A phenylalanine, set in a loop between two glycines and a tryptophan, marks this site on a type III secretion effector protein from Pseudomonas.

Target sequence: MLKDNFNAFRAPGTSHVTQQSLQDMADRRLTGNEDRDQNILLARELLRRPEVLQAFDRSGGTGNLDGRITRKDLDAVLSSDNPLKYQSDKQIAEQMLKDFNALKGGFWKSSININDLHRMAALPLTGNPRQDSLIQLAREVTQRSSLLTQMDNFASQDNDGKIVKDALRWLSR

Starting minibinder, 65 residues in three helices: SEEERQRQLKFVRRLMRETKDPEKLRKAKEIEAQILAFRGTNPILFNLKLHDELVEIFGEEAFDQ

Every structure and binding effect described here is computed, not measured. Residues numbered above 100 belong to the target, including that phenylalanine, Phe107; all others belong to the binder. Each candidate is made from the running best, initially the starting design, and compared with it.

## Candidate 1

Arg7→Lys/Phe46→Asn/Asn47→Gln/Asp52→Glu underperforms in silico. Lys7 still lies against the target's Trp108, Glu52 keeps the salt bridge to Arg130, and position 46 has no lasting contact. On helix 3, however, Asn47 hydrogen-bonds to the backbone of Gly105 and Phe107, whereas glutamine only rests against that loop. Its extra methylene may misplace the amide.

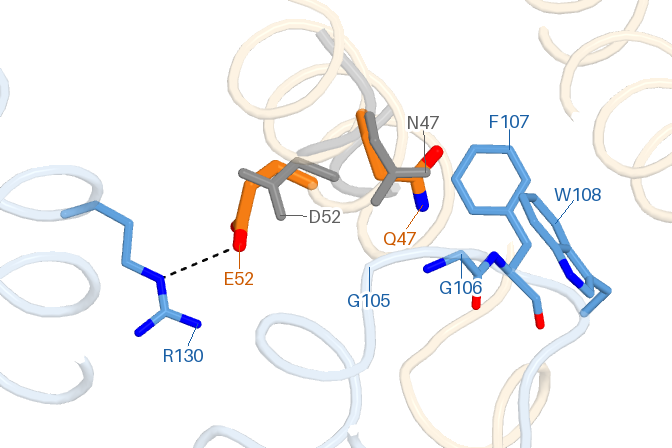
Asn47→Gln/Asp52→Glu, with old side chains gray, new ones orange, and target residues, including Gly105, Phe107 and Arg130, blue. Throughout, dashed lines are the polar contacts of just the one model drawn; the text goes by what most predictions agree on, which may be fewer bonds.

## Candidate 2

Ile44→Arg/Leu48→Phe/Asp52→Ser is predicted to be very harmful, and no reliable complex emerges. All three edits alter helix 3. Arginine may be repelled by Arg119, which Ile44 touches; phenylalanine may crowd the space Leu48 fills among Ala102, Gln131 and Leu134; and serine has no charge to pair with Arg130.

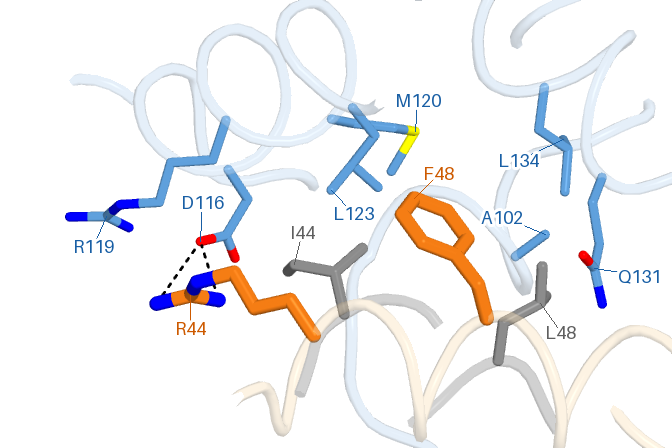
Ile44→Arg/Leu48→Phe near the target's Arg119, Met120, Gln131 and Leu134.

## Candidate 3

Gln8→Leu/Phe11→Leu/Leu45→Arg underperforms badly in silico, leaving the binder's placement uncertain. In the running best, Gln8 and Phe11 on helix 1 cover Phe107 and Trp108, while Leu45 meets Leu123 and Gln131. Losing an aromatic ring and putting a charge beside a target leucine could both contribute.

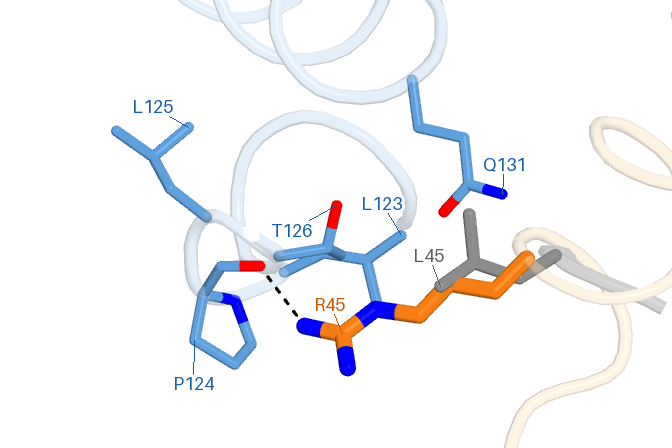
Leu45→Arg beside the target's Leu123, Thr126 and Gln131.

## Candidate 4

The pair Phe11→Leu/Glu53→Met is predicted to be harmful. Leu11 reaches Phe107 but no longer Trp108, and Phe107 also loses its contacts with Gln8 and Val12 and its backbone hydrogen bond with Asn47. Since position 53 stays off the interface, the likelier cause is that the smaller leucine seats the target loop less well.

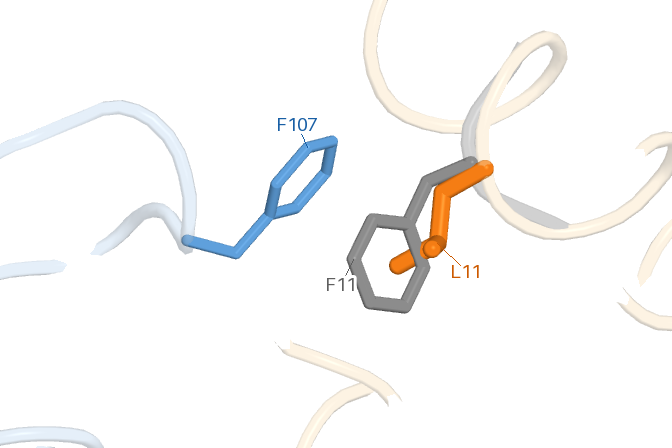
Phe11→Leu at the target's Phe107, with the old binder overlaid on the new pose.

## Candidate 5

With Glu4→Ala/Arg7→Leu/Phe11→Gly/Leu48→Pro, the design underperforms severely in silico and cannot be placed with confidence. Three side chains that touch Trp108 are replaced, including the Glu4 that pairs with Arg119. Glycine and proline also tend to destabilize helices, so the fold itself may suffer.

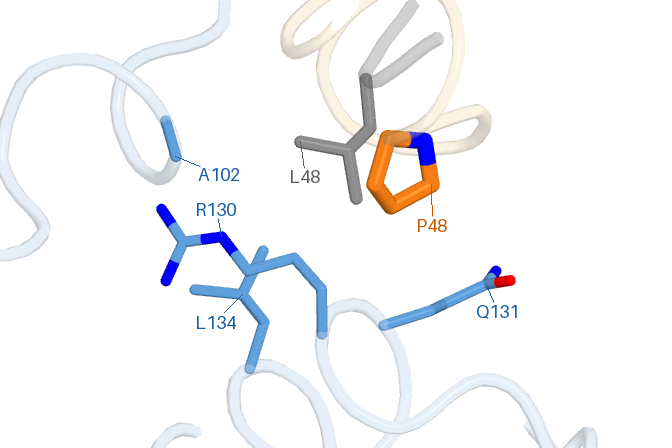
Leu48→Pro among the target's Ala102, Arg130, Gln131 and Leu134.

## Candidate 6

Met16→Gln/Asn47→Tyr outperforms the starting design in silico and becomes the running best. Tyr47 trades asparagine's hydrogen bonds to the loop for one to the backbone of Asn101, and lies against Ala102, Gly105, Gly106 and Phe107. Glycines leave the backbone exposed, which suits a flat ring. This probably outweighs what helix 1 gives up, as Gln8 and Phe11 leave Trp108 and Val12 leaves Phe107. Position 16 makes no lasting contact, though its contribution cannot be separated.

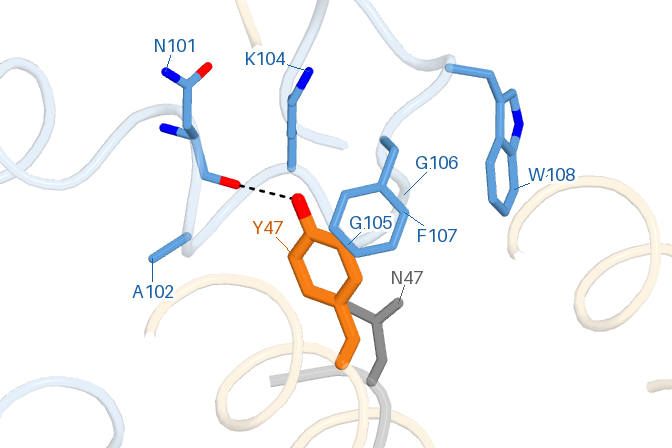
Asn47→Tyr with the target's Asn101, Ala102, Gly105, Gly106 and Phe107.

## Candidate 7

Glu2→Arg/Glu30→Ala/Ile31→Val is predicted to be helpful, and all three edits are carried forward. Position 2 on helix 1 and positions 30 and 31 on helix 2 do not consistently touch the target before or after, so contacts do not explain the gain.

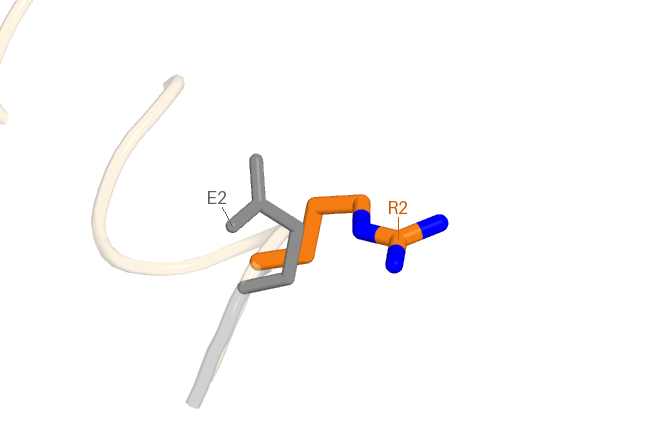
Glu2→Arg, with no target residue near enough to draw.

## Candidate 8

Phe11→Met/Asn42→Leu/Leu45→Val underperforms by a wide margin in silico, with no dependable binding mode. Asn42, in a binder loop, only grazes Leu123. More plausibly, methionine is a poor substitute for the ring against Phe107, or valine is too short to reach Leu123 and Gln131 as Leu45 does.

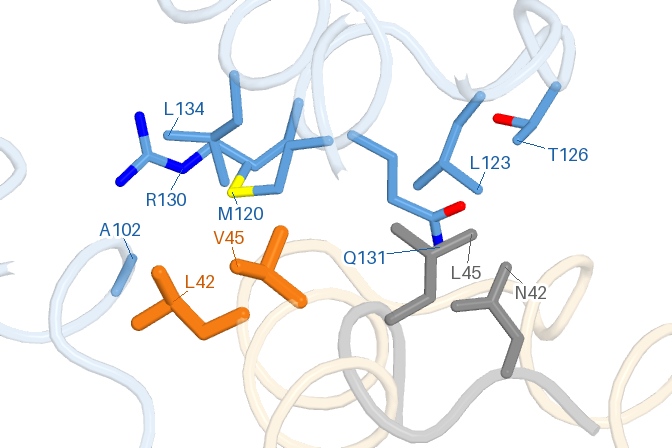
Asn42→Leu/Leu45→Val near the target's Met120, Leu123 and Gln131.

## Candidate 9

Gln8→Met/Phe11→Ile/Leu48→Ile is predicted to be strongly harmful, and the modelled complex is unreliable. Two partners of Phe107 change together. At position 48, isoleucine keeps leucine's size but branches closer to the backbone, a shape that may fit Gln131 and Leu134 less well.

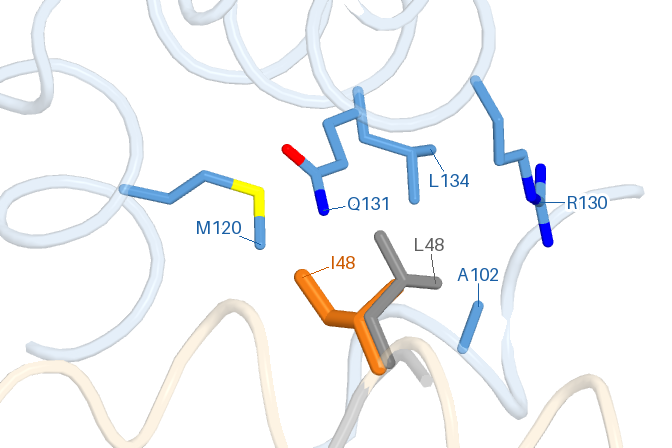
Leu48→Ile near the target's Gln131 and Leu134, with the candidate overlaid on the earlier pose.

## Candidate 10

In silico, Gln8→Leu/Phe11→Leu/Asn42→Pro/Asp52→Ala greatly underperforms, yielding no trustworthy pose. Alanine cannot keep Asp52's salt bridge to Arg130, and positions 8 and 11 again change beside Phe107. Candidate 4 carries Leu11 with a smaller penalty, which suggests that the other edits add to the damage, although the backgrounds differ.

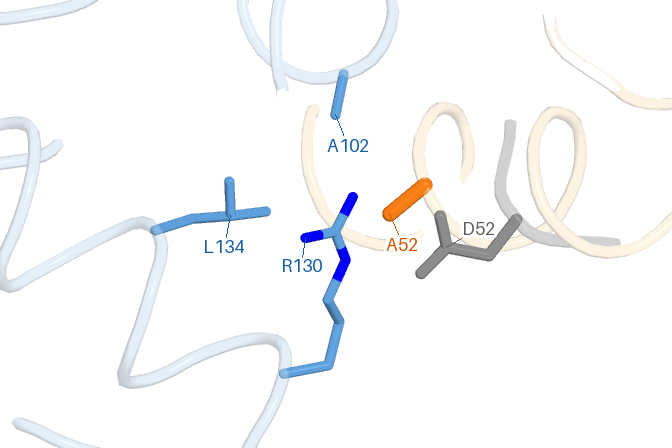
Asp52→Ala with the target's Ala102, Arg130 and Leu134.

## Candidate 11

Arg7→Lys/Leu36→Ile is predicted to be harmless but no improvement, so the running best stands. Lysine, long and positive like arginine, preserves the contact with Trp108, and position 36 on helix 2 stays out of the interface. A salt bridge between Asp64 and Lys165 appears without evident benefit.

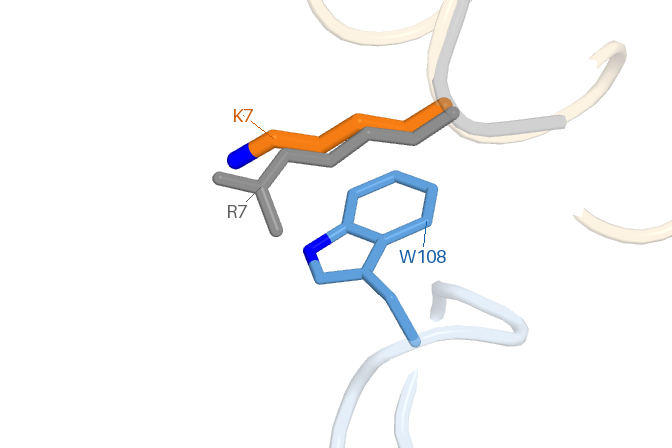
Arg7→Lys against the target's Trp108.

## Candidate 12

Arg7→Lys/Phe46→His/Val55→Ala/Ile57→Ala outperforms the running best in silico and replaces it. Lys7 keeps Trp108, and the three helix 3 positions have no persistent target contact in either design. Elsewhere, Gln8 gains a hydrogen bond to the Phe107 backbone and returns to Trp108, while Val12 returns to Phe107. Because Lys7 brings no gain in candidate 11, the helix 3 edits may be acting indirectly, letting helix 1 settle against the loop.

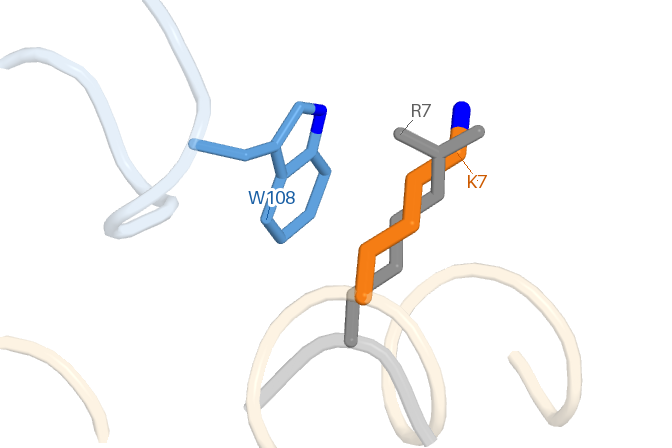
Arg7→Lys and the neighbouring target residue Trp108.

## Candidate 13

Ile35→Leu/Phe63→His is predicted to be highly harmful, and the binder finds no convincing position. Ile35 on helix 2 only brushes Phe107, whereas Phe63, in the binder's terminal loop, rests on both Asn101 and Phe107. A more polar histidine may spoil the nonpolar enclosure around the target ring, though Leu35 could also disturb it.

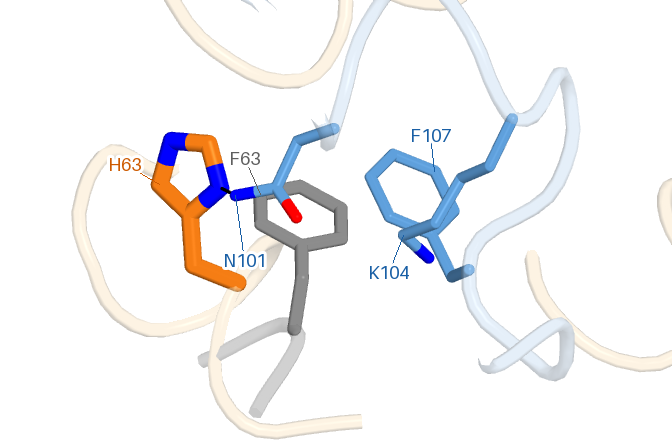
Phe63→His beside the target's Asn101, Lys104 and Phe107.

## Candidate 14

The combination Gln8→Asp/Tyr47→Asn/Glu61→Pro underperforms in silico. Asp8 retains the hydrogen bond to Phe107 but loses Trp108. Asn47 bonds to the Gly105 backbone, giving up tyrosine's bond to Asn101 and its broad cover of the loop, a plausible cost in light of candidate 6. Position 61 has no lasting contact. A new Glu4 salt bridge to Lys109 and an Ile44 contact with Leu123 apparently fail to compensate.

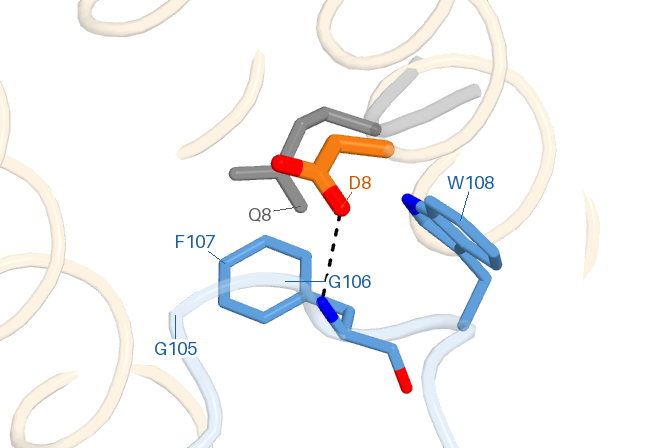
Gln8→Asp at the target loop from Gly105 to Trp108.

## Candidate 15

Phe11→Met/Leu50→Tyr/Glu60→Asn/Asp64→Gln is predicted to be very harmful, with no credible complex to inspect. Glutamine lacks the charge that pairs Asp64 with Lys165, and asparagine may fall short of Glu60's hydrogen bond to Asn101. Near Phe107, the Phe11 ring is lost and the marginal Leu50 grows bulkier, so no single cause stands out.

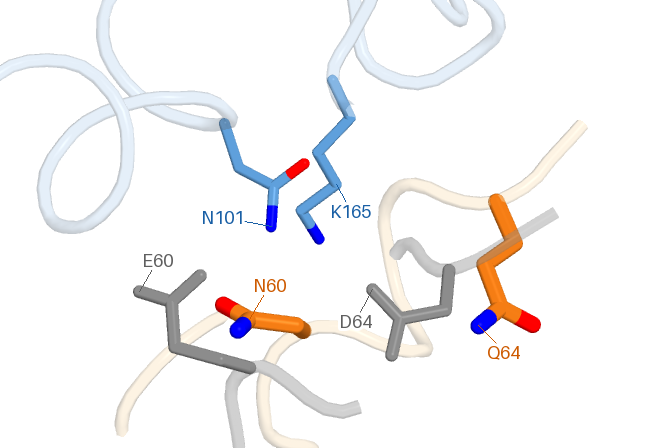
Glu60→Asn/Asp64→Gln near the target's Asn101 and Lys165, with the candidate overlaid on the earlier pose.

## Candidate 16

Lys7→Val/Gln8→Met/Phe11→Thr/Val31→Leu underperforms heavily in silico, and its pose is unresolved. In the running best, Lys7 and Gln8 meet Trp108, while Gln8, Phe11 and by now Val31 touch Phe107. Methionine lacks glutamine's hydrogen-bonding amide, and the short, branched valine and threonine may both miss the loop and weaken helix 1.

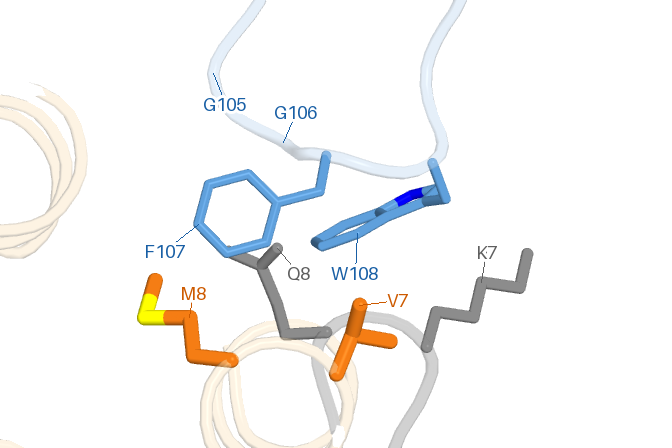
Lys7→Val/Gln8→Met beside the target's Phe107 and Trp108.

## What the predictions favor

The overall best is candidate 12, which also carries the edits of candidates 6 and 7 and far outperforms the starting design in silico, with a confidently predicted interface.

Final sequence: SREERQKQLKFVRRLQRETKDPEKLRKAKAVEAQILAFRGTNPILHYLKLHDELAEAFGEEAFDQ

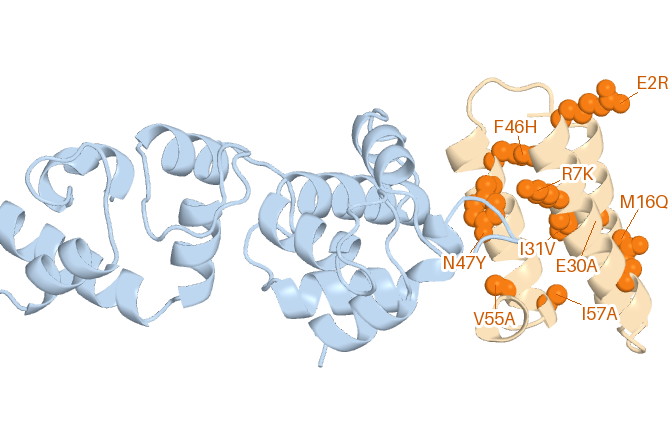
The final complex, with the target pale blue, the binder pale orange, and side chains that differ from the start as orange spheres.

The predictions favor a binder that surrounds the target's Phe107 with aromatic rings at positions 11, 47 and 63, supported by the aliphatic Val12, Val31 and Leu54. Tyrosine appears to suit position 47 because it both covers the glycines and hydrogen-bonds to the Asn101 backbone. Gln8 bonds to the loop backbone and joins Glu4 and a long basic residue at position 7 against Trp108.

Along helix 3, the favored side chains are aliphatic: Ile44 against Arg119 and Met120, Leu45 against Leu123, and Leu48 against Gln131 and Leu134. Polar residues complete the interface, with His51 and Glu60 at Asn101, Asp52 paired with Arg130, and Asp64 with Lys165.

The predictions disfavor replacing Phe11, reshaping Leu45 or Leu48, neutralizing the acidic partners, and putting glycine or proline in the contact helices. Because every candidate combines edits, these preferences are inferences, best supported at Phe11, where every replacement tried belongs to a design that underperforms in silico.